The target was a type II toxin-antitoxin system RelE/ParE family toxin from Flavobacterium.

Target sequence: MESKIIWSIDALKQLEDIHFFILFESKSISIADKVIDKIFESTAVLKTNPEIYKLDKLKTKNDGTFRTYFVYDFQISYRINTNIIQILRVRHNSRKPKDLK

Starting nanobody, numbered sequentially along the chain: QVQLQESGGGLVQAGGSLRLSCAASGSLFRFLPMGWYRQAPGKQRELVAAIIGARVTDYANSVKGRFTISRDNAANTVYLQMNSLKPEDTAVYYCNVEAFDPDGDGLDYWGQGTQVTVSS

Predicted starting complex, target first:
């Protein structure tokens, strides 16, 4: 019934970078912690509704299991693997890649 | 590598309290999903409490309201405060890190465990 959420080490490293970014910009560890917690909490719906978000258009060979969504300016990418939801990446929505296209 | 060391177990009377600690060392990330599991004799290992992020927690129904998981992000330490202990809480308690590396040997690390014995 409910799927298990498992985080990749790459996604966890990216969360550390995001936390540092928010802390540096806001001067508040409380604000940075809340943003990180919001990102973690956003995955809860995937336990019961894994296909709620759109397919990841950038993933080659996407068999319908790779999906993505946003929390604030952060894009979360995940994979549905039977009863396991794998959080693959959390990336800041960068201006530079968009601008170069 | 991540290494985990549990402490704080022991013998306590029913109704008493214990505080378990799990010190993590090695290659650590601030927001590792960490948790406490327990295994009583003849039973399967079960989740007791987990903490992800800074303060996002999950608890087994049998311990809600009695146990509290917390972490000290500066000390790489996770705690389990166990109050109103019952003989049914008697078990070996294990600390765990639950993450994966799709290209490597996973990060599913366990401590050696600490015995908690609750006498009636």
């Amino acid at each position: 019934m409910e799927s298990k959420i498992i985080w990749s080490i790459d996604a966890l490293k990216q969360l550390e970078d995001i936390h540092f970014f928010i802390l540096f910009e806001s001067k508040s560890i409380s604000i940075a912690d809340k943003v990180i917690d919001k990102i973690f909490e956003s995955t809860a719906v995937l336990k019961t509704n894994p296909e709620i978000y759109k397919l990841d258009k950038l993933k080659t060979k996407n068999d319908g299991t790779f999906r993505t969504y946003f929390v604030y300016d952060f894009q979360i990418s995940y994979r549905i693997n039977t009863n396991i939801i794998q959080i693959l990446r959390v990336r800041h929505n960068s201006r530079k890649p968009k601008d170069l296209k | 590598q991540v290494q985990l060391q549990e402490s704080g177990g022991g013998l306590v009377q029913a109704g008493g309290s214990l505080r378990l600690s799990c010190a993590a060392s090695g290659s650590l990330f601030r927001f590792l999903p960490m948790g406490w599991y327990r295994q009583a004799p003849g039973k399967q290992r079960e989740l007791v409490a987990a903490i992800i992020g800074a303060r996002v927690t999950d608890y087994a129904n049998s311990v809600k309201g009695r146990f509290t998981i917390s972490r000290d992000n500066a000390a790489n330490t996770v705690y389990l405060q166990m109050n109103s202990l019952k003989p049914e809480d008697t078990a070996v308690y294990y600390c765990n890190v639950e993450a994966f590396d799709p290209d490597g040997d996973g990060l599913d690390y366990w401590g050696q465990g600490t015995q908690v014995t609750v006498s009636s």

Every structure described here was computed, and every statement about binding is a prediction rather than a measurement.

Pro33Tyr, in the binder's CDR1, ranked worse than the starting sequence, which served as the reference. The compact proline ring had rested against target Leu12. With tyrosine in its place, the binder could not be positioned reliably on the target, so there were no new contacts to examine. The large aromatic ring may have been too much for this spot.

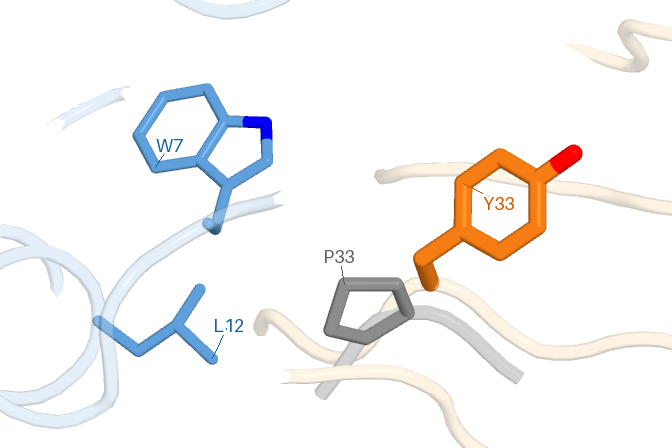
Pro33Tyr beside target Trp7 and Leu12, with the old side chain in gray, the new one in orange and target residues in blue. In every panel, a dashed line is a polar contact in that particular model; some don't hold up in repeat predictions, and the text doesn't count them.

Gly53Ala, in CDR2, left predicted binding essentially unchanged and was not kept. The glycine had only grazed target Ile36, Asp37 and Phe40, and alanine made no consistent contact. Binder Ala54 lost its contact with target Asp33 and its backbone hydrogen bond to Asp37. Binder Phe29 also left target Ile9, while binder Arg55 reached target Glu41. The added methyl group seemed to rearrange the interface without net benefit.

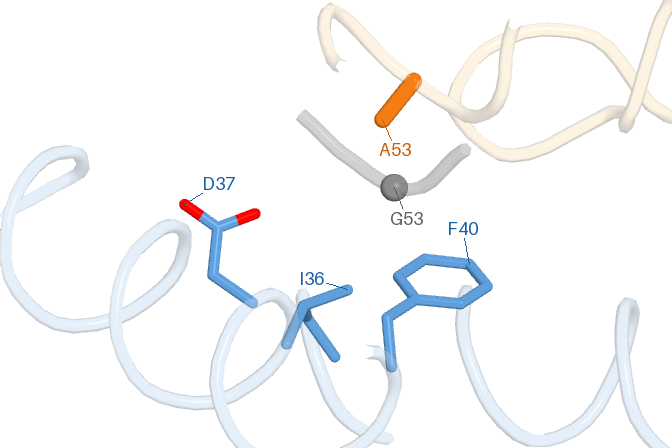
Gly53Ala with target Ile36, Asp37 and Phe40.

Combining Pro33Tyr with Gly53Asn reduced predicted binding. The proline had met target Leu12 and the glycine had skimmed the surface around target Asp37, but the new design had no dependable docked structure. Since Pro33Tyr had done the same alone, little could be learned about the asparagine.

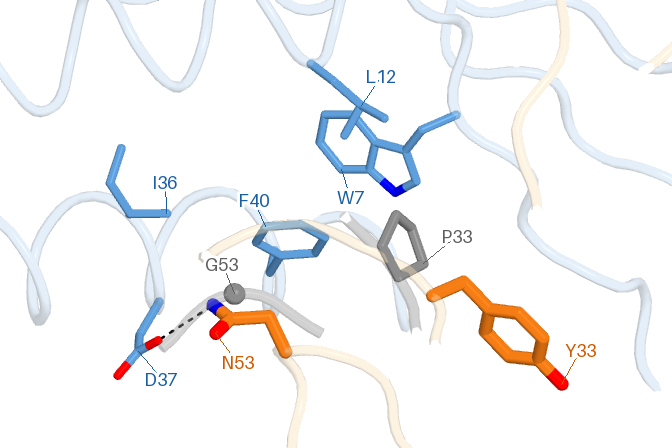
Pro33Tyr and Gly53Asn with target Trp7, Leu12, Ile36, Asp37 and Phe40.

Pro33Met ranked worse than the reference. Methionine is hydrophobic and flexible, and in principle a reasonable partner for target Leu12, yet the binder's placement was again uncertain. Nonpolar character alone was apparently not enough to replace the proline.

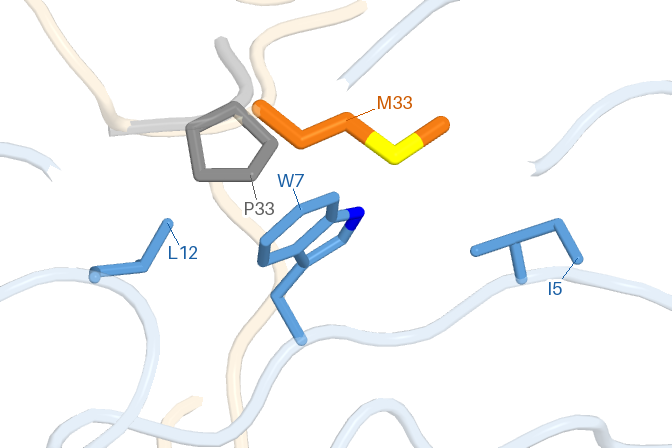
Pro33Met with target Ile5, Trp7 and Leu12.

With Phe29Arg, in CDR1, predicted binding was about the same, and the reference stood. Phenylalanine had lain against target Ile9 and Lys13. Arginine kept the Lys13 contact, gave up Ile9 and formed a salt bridge with target Glu16. The exchange of a hydrophobic contact for a charge pair seemed to come out even.

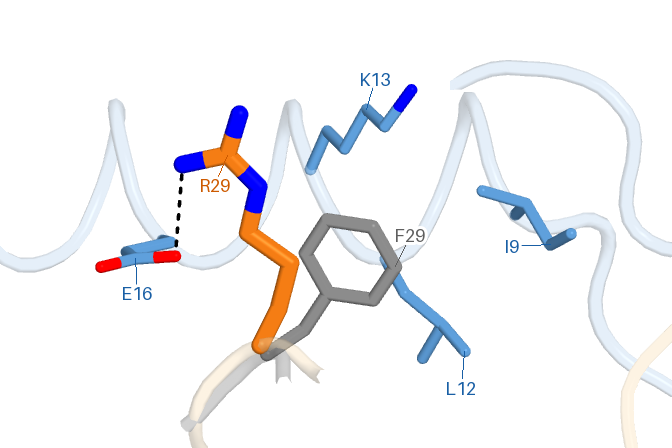
Phe29Arg with target Ile9, Leu12, Lys13 and Glu16.

Pro33Asp was predicted to diminish binding, and it too gave no trustworthy model of the complex. A carboxylate is a poor partner for target Leu12, but charge could not account for the tyrosine and methionine results. A shared explanation might be that proline both fitted the space and held the binder's backbone in a suitable shape.

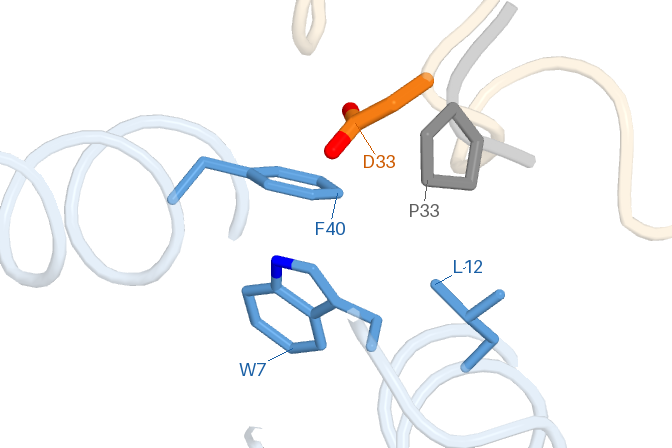
Pro33Asp with target Trp7, Leu12 and Phe40.

Pro102Glu, in CDR3, improved predicted binding, and this design became the reference. The proline had made no lasting contact with the target. Glutamate sat near target Asp10, a pairing of like charges that would ordinarily be unfavorable. Binder Phe31 also lost contact with target Glu16, and binder Glu98 no longer packed against target Lys4. The contacts did not explain the gain, though removing a proline may have let the loop settle differently.

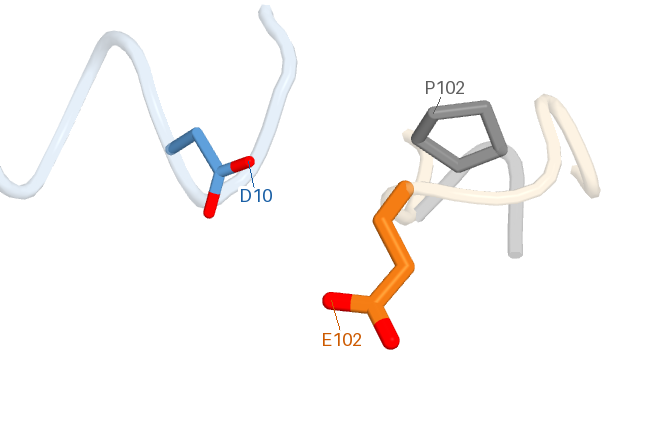
Pro102Glu with target Asp10.

The design carrying Pro33Tyr and Phe100Asn ranked far worse. In the reference, Pro33 touched target Trp7 and Leu12. Binder Phe100, in CDR3, lay against target Ile6, Trp7, Ser8, Gln86, Ile87 and Leu88, with its backbone hydrogen bonded to those of Trp7 and Ile9. After the substitutions, no reliable binding arrangement emerged. A small polar amide would be expected to cover this surface poorly, but its effect could not be separated from that of Pro33Tyr.

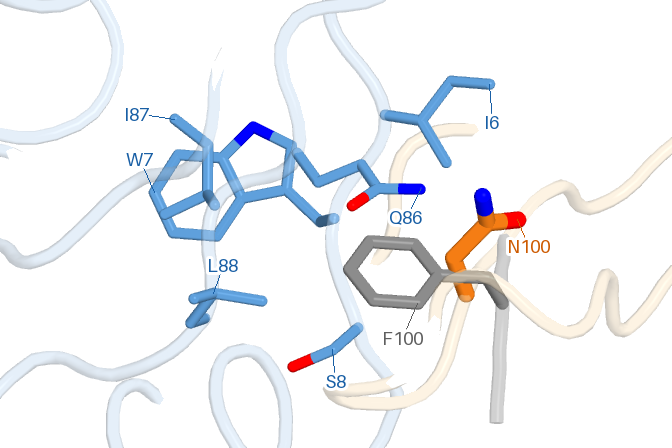
Phe100Asn with target Ile6, Trp7, Ser8, Gln86, Ile87 and Leu88.

Gly104Tyr was predicted to boost binding and joined Glu102 in the reference. This CDR3 glycine had only brushed target Gln86, whereas the tyrosine reached target Leu88. An aromatic ring laid over a leucine shields nonpolar surface from water, which plausibly accounted for the improvement.

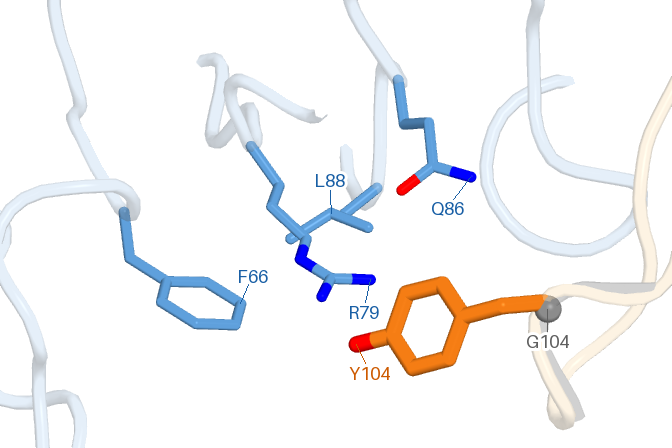
Gly104Tyr with target Phe66, Arg79, Gln86 and Leu88.

Phe100Leu made no appreciable difference to the ranking, so phenylalanine stayed. Leucine preserved the contacts with target Ile6, Trp7, Ser8 and Gln86, along with the backbone hydrogen bonds to Trp7 and Ile9. It fell short of target Leu88, which binder Tyr104 already touched. An aromatic ring thus appeared unnecessary at position 100.

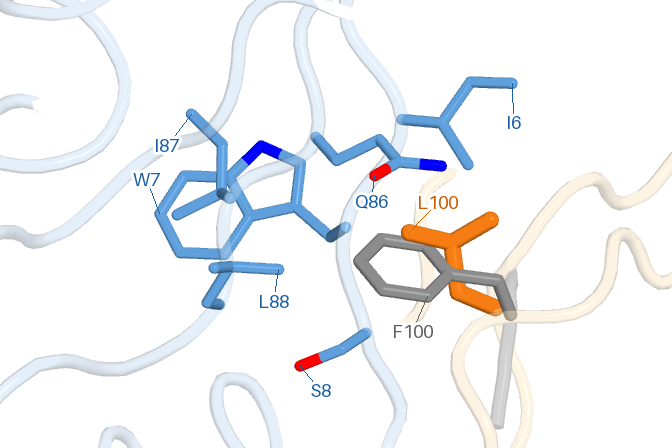
Phe100Leu with target Ile6, Trp7, Ser8, Gln86, Ile87 and Leu88.

Together, Phe31Trp and Tyr104Thr sharply reduced predicted binding. In CDR1, tryptophan retained the phenylalanine's contacts with target His19, Ile36 and Phe40 and added Glu16. Threonine, however, lost the tyrosine's hold on target Leu88. Elsewhere, binder Arg30 left target Glu16, binder Ala54 left target Asp33 and Asp37, and binder Glu98 packed against target Lys4 again. Either the bulkier ring or the uncovered leucine could have been responsible, or both.

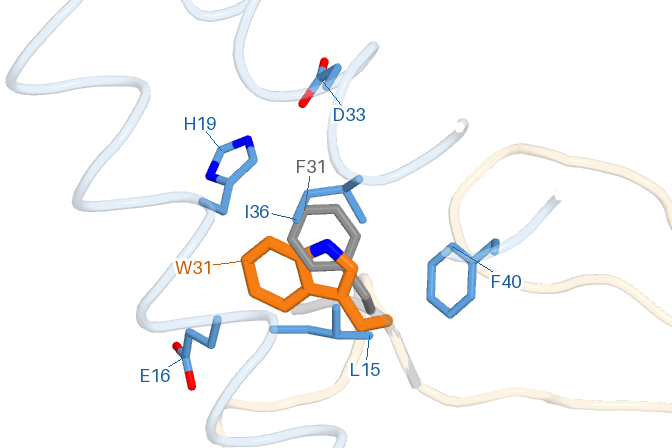
Phe31Trp with target Leu15, Glu16, His19, Asp33, Ile36 and Phe40.

Glu102Tyr ranked far below the reference. The glutamate had made only marginal contact with target Asp10. Tyrosine pressed against target Asp10 and Leu88 and formed a hydrogen bond to the Leu88 backbone, while binder Glu98 regained its packing with target Lys4. These contacts looked favorable and offered no explanation for the drop. A richer set of contacts did not guarantee better predicted binding.

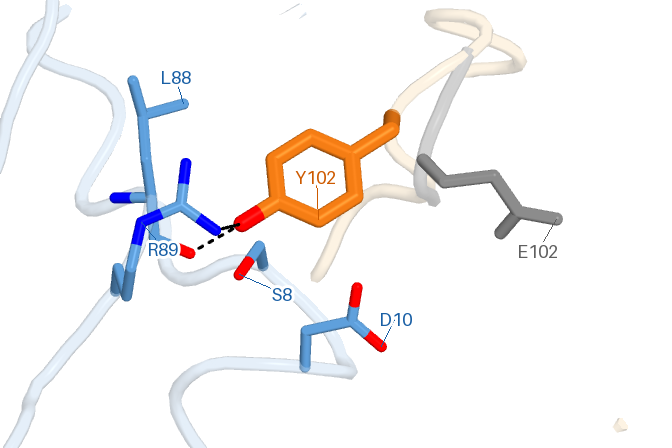
Glu102Tyr with target Ser8, Asp10, Leu88 and Arg89.

Predicted binding was greatly reduced by Ala99Glu, in CDR3. The alanine had sat at the edge of a hydrophobic patch formed by target Ile6, Trp7, Ile9 and Leu12. Glutamate reached Ile9 but found no salt bridge or hydrogen bond on the target. The likely cost was that of drawing a charged group out of water into nonpolar surroundings.

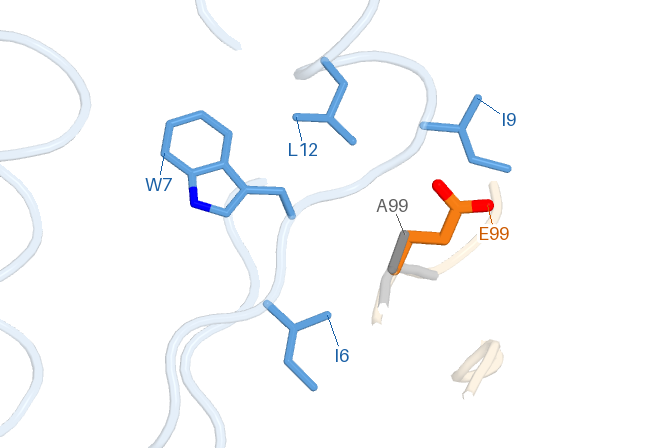
Ala99Glu with target Ile6, Trp7, Ile9 and Leu12.

Gly53Ser was predicted to diminish binding severely. Where glycine had lightly touched the target helix, serine formed a hydrogen bond to target Asp37. Binder Ala54 and Arg55 both lost their backbone hydrogen bonds to that aspartate, and Ala54 left target Asp33. New salt bridges, from binder Arg30 to target Asp33 and binder Arg55 to target Asp37, did not compensate, nor did a contact between binder Val56 and target Phe40.

Alanine at position 53 had been tolerated in an earlier background despite a similar loss at Ala54, but it had spared the Arg55 backbone bond. The serine hydroxyl may have competed with the binder's own backbone for Asp37.

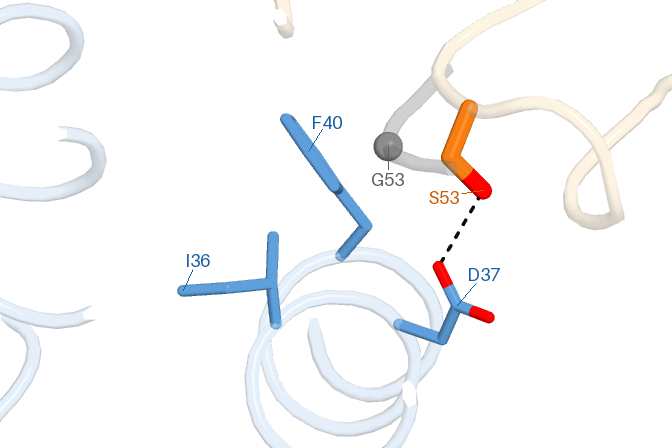
Gly53Ser with target Ile36, Asp37 and Phe40.

Ile52Thr and Arg55Asn, made together in CDR2, gave a design that ranked far worse. Isoleucine had leaned on target Phe40, and the arginine's backbone had been hydrogen bonded to target Asp37. The new complex could not be modelled with confidence. The pair removed both hydrophobic bulk near an aromatic ring and positive charge near an acidic surface, and either loss might have mattered.

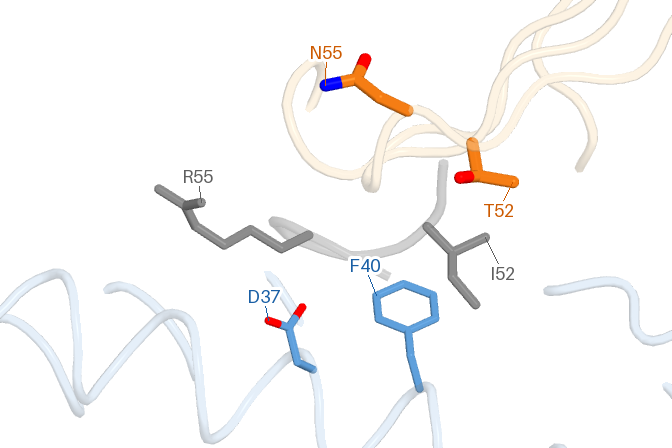
Ile52Thr and Arg55Asn with target Asp37 and Phe40.

Ala99Ile with Gly106Pro ranked better, and both substitutions entered the reference. Isoleucine turned the alanine's glancing approach into firm contact with target Ile9, this time with a nonpolar side chain suited to the patch. Position 106 made no sustained target contact as either glycine or proline, though proline may have stiffened CDR3.

The binder's CDR1 contacts also shifted. Binder Leu28 settled against target Leu12, Lys13 and Glu16, while binder Phe29 left target Ile9 and Lys13 and binder Arg30 left target Glu16. Neither substitution was tested alone, so the gain belonged to the pair.

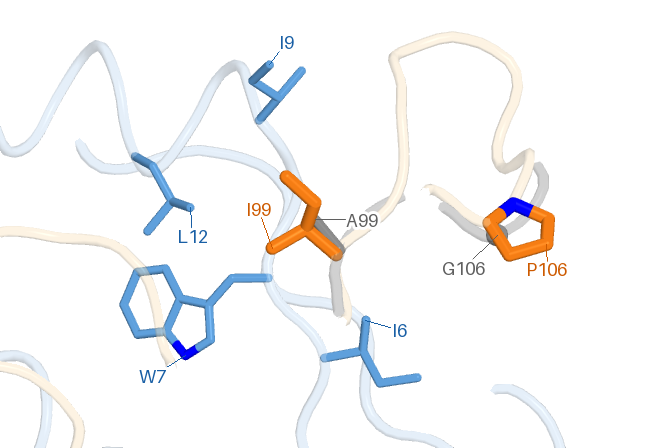
Ala99Ile and Gly106Pro with target Ile6, Trp7, Ile9 and Leu12.

Tyr104Val reduced predicted binding. The tyrosine had covered target Leu88, whereas valine made no regular contact with the target. Valine is hydrophobic but short, and glycine and threonine had also failed to reach the leucine. The position therefore seemed to need length as well as nonpolar surface.

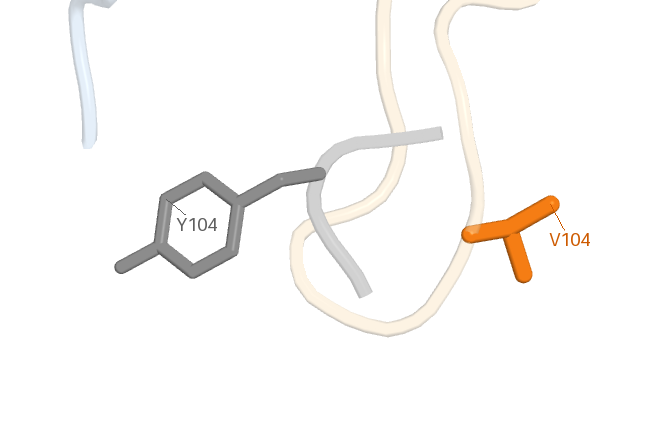
Tyr104Val, with the old binder laid onto the new pose and no target residue close enough to be drawn.

Phe100Leu, applied to the reference that now held Ile99 and Pro106, improved predicted binding and was kept. As before, leucine gave up target Leu88 but retained the other side-chain contacts and the backbone hydrogen bonds to target Trp7 and Ile9. This time, binder Glu102 met target Ile9 and was no longer close to the like charge of Asp10, and binder Tyr104 added a contact with target Ser8. The smaller side chain may have let the altered loop fit more closely. A substitution that was neutral in one background was thus favorable in another.

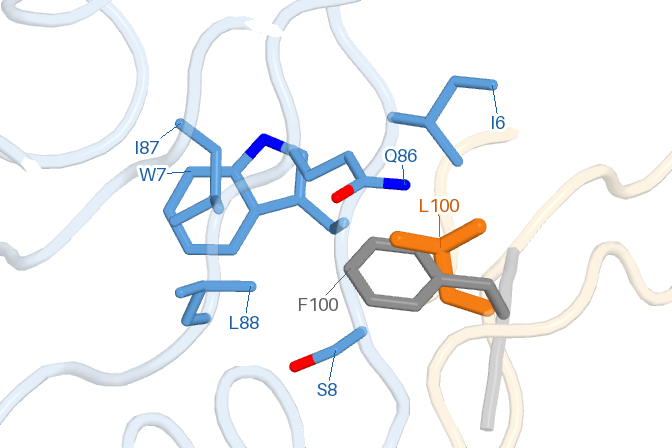
Phe100Leu in the Ile99 and Pro106 background, with target Ile6, Trp7, Ser8, Gln86, Ile87 and Leu88.

This design was the best overall. It carried Ala99Ile, Phe100Leu, Pro102Glu, Gly104Tyr and Gly106Pro, all in CDR3, and ranked far better than the starting nanobody, with a confidently predicted interface.

Final sequence: QVQLQESGGGLVQAGGSLRLSCAASGSLFRFLPMGWYRQAPGKQRELVAAIIGARVTDYANSVKGRFTISRDNAANTVYLQMNSLKPEDTAVYYCNVEILDEDYDPLDYWGQGTQVTVSS

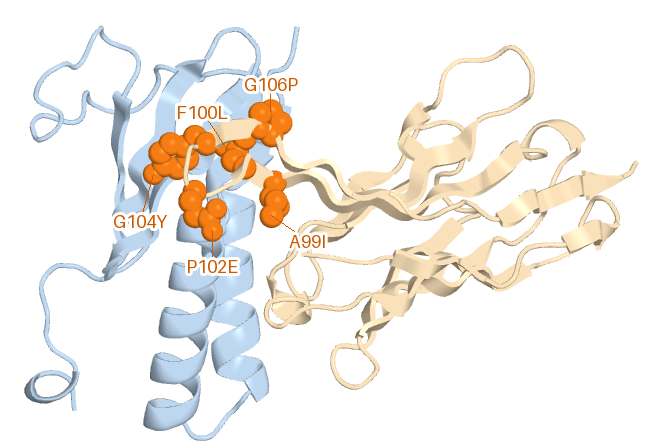
The whole final complex, with the target in pale blue, the binder in pale orange and the side chains that differ from the start as orange spheres.

Against this target, the predictions favored a CDR3 that paired its backbone at position 100 with target Trp7 and Ile9 and covered the nearby nonpolar surface. Position 100 suited a hydrophobic side chain, with leucine matching or outranking phenylalanine. Position 104 favored a long aromatic residue able to reach target Leu88. Isoleucine at 99 fitted against target Ile9 and was favored together with proline at 106. Glutamate was preferred at 102 for reasons that remained unclear, and binder Glu98 formed a salt bridge with target Lys4.

The other loops held the target's helices. In CDR1, binder Leu28 and Pro33 met target Leu12, Phe31 lay against target Leu15, Glu16, His19 and Ile36, and Arg30 paired with target Asp33. In CDR2, binder Ile52 covered target Trp7 and Phe40, Val56 touched target Asp37 and Glu41, and the backbones of Ala54 and Arg55 bonded to Asp37. The predictions favored keeping this arrangement, with proline at binder position 33 and glycine or possibly alanine at 53. They argued against serine at 53, a negative charge at 99, tyrosine at 102, a short side chain at 104, and the joint replacement of Ile52 and Arg55 with small polar residues.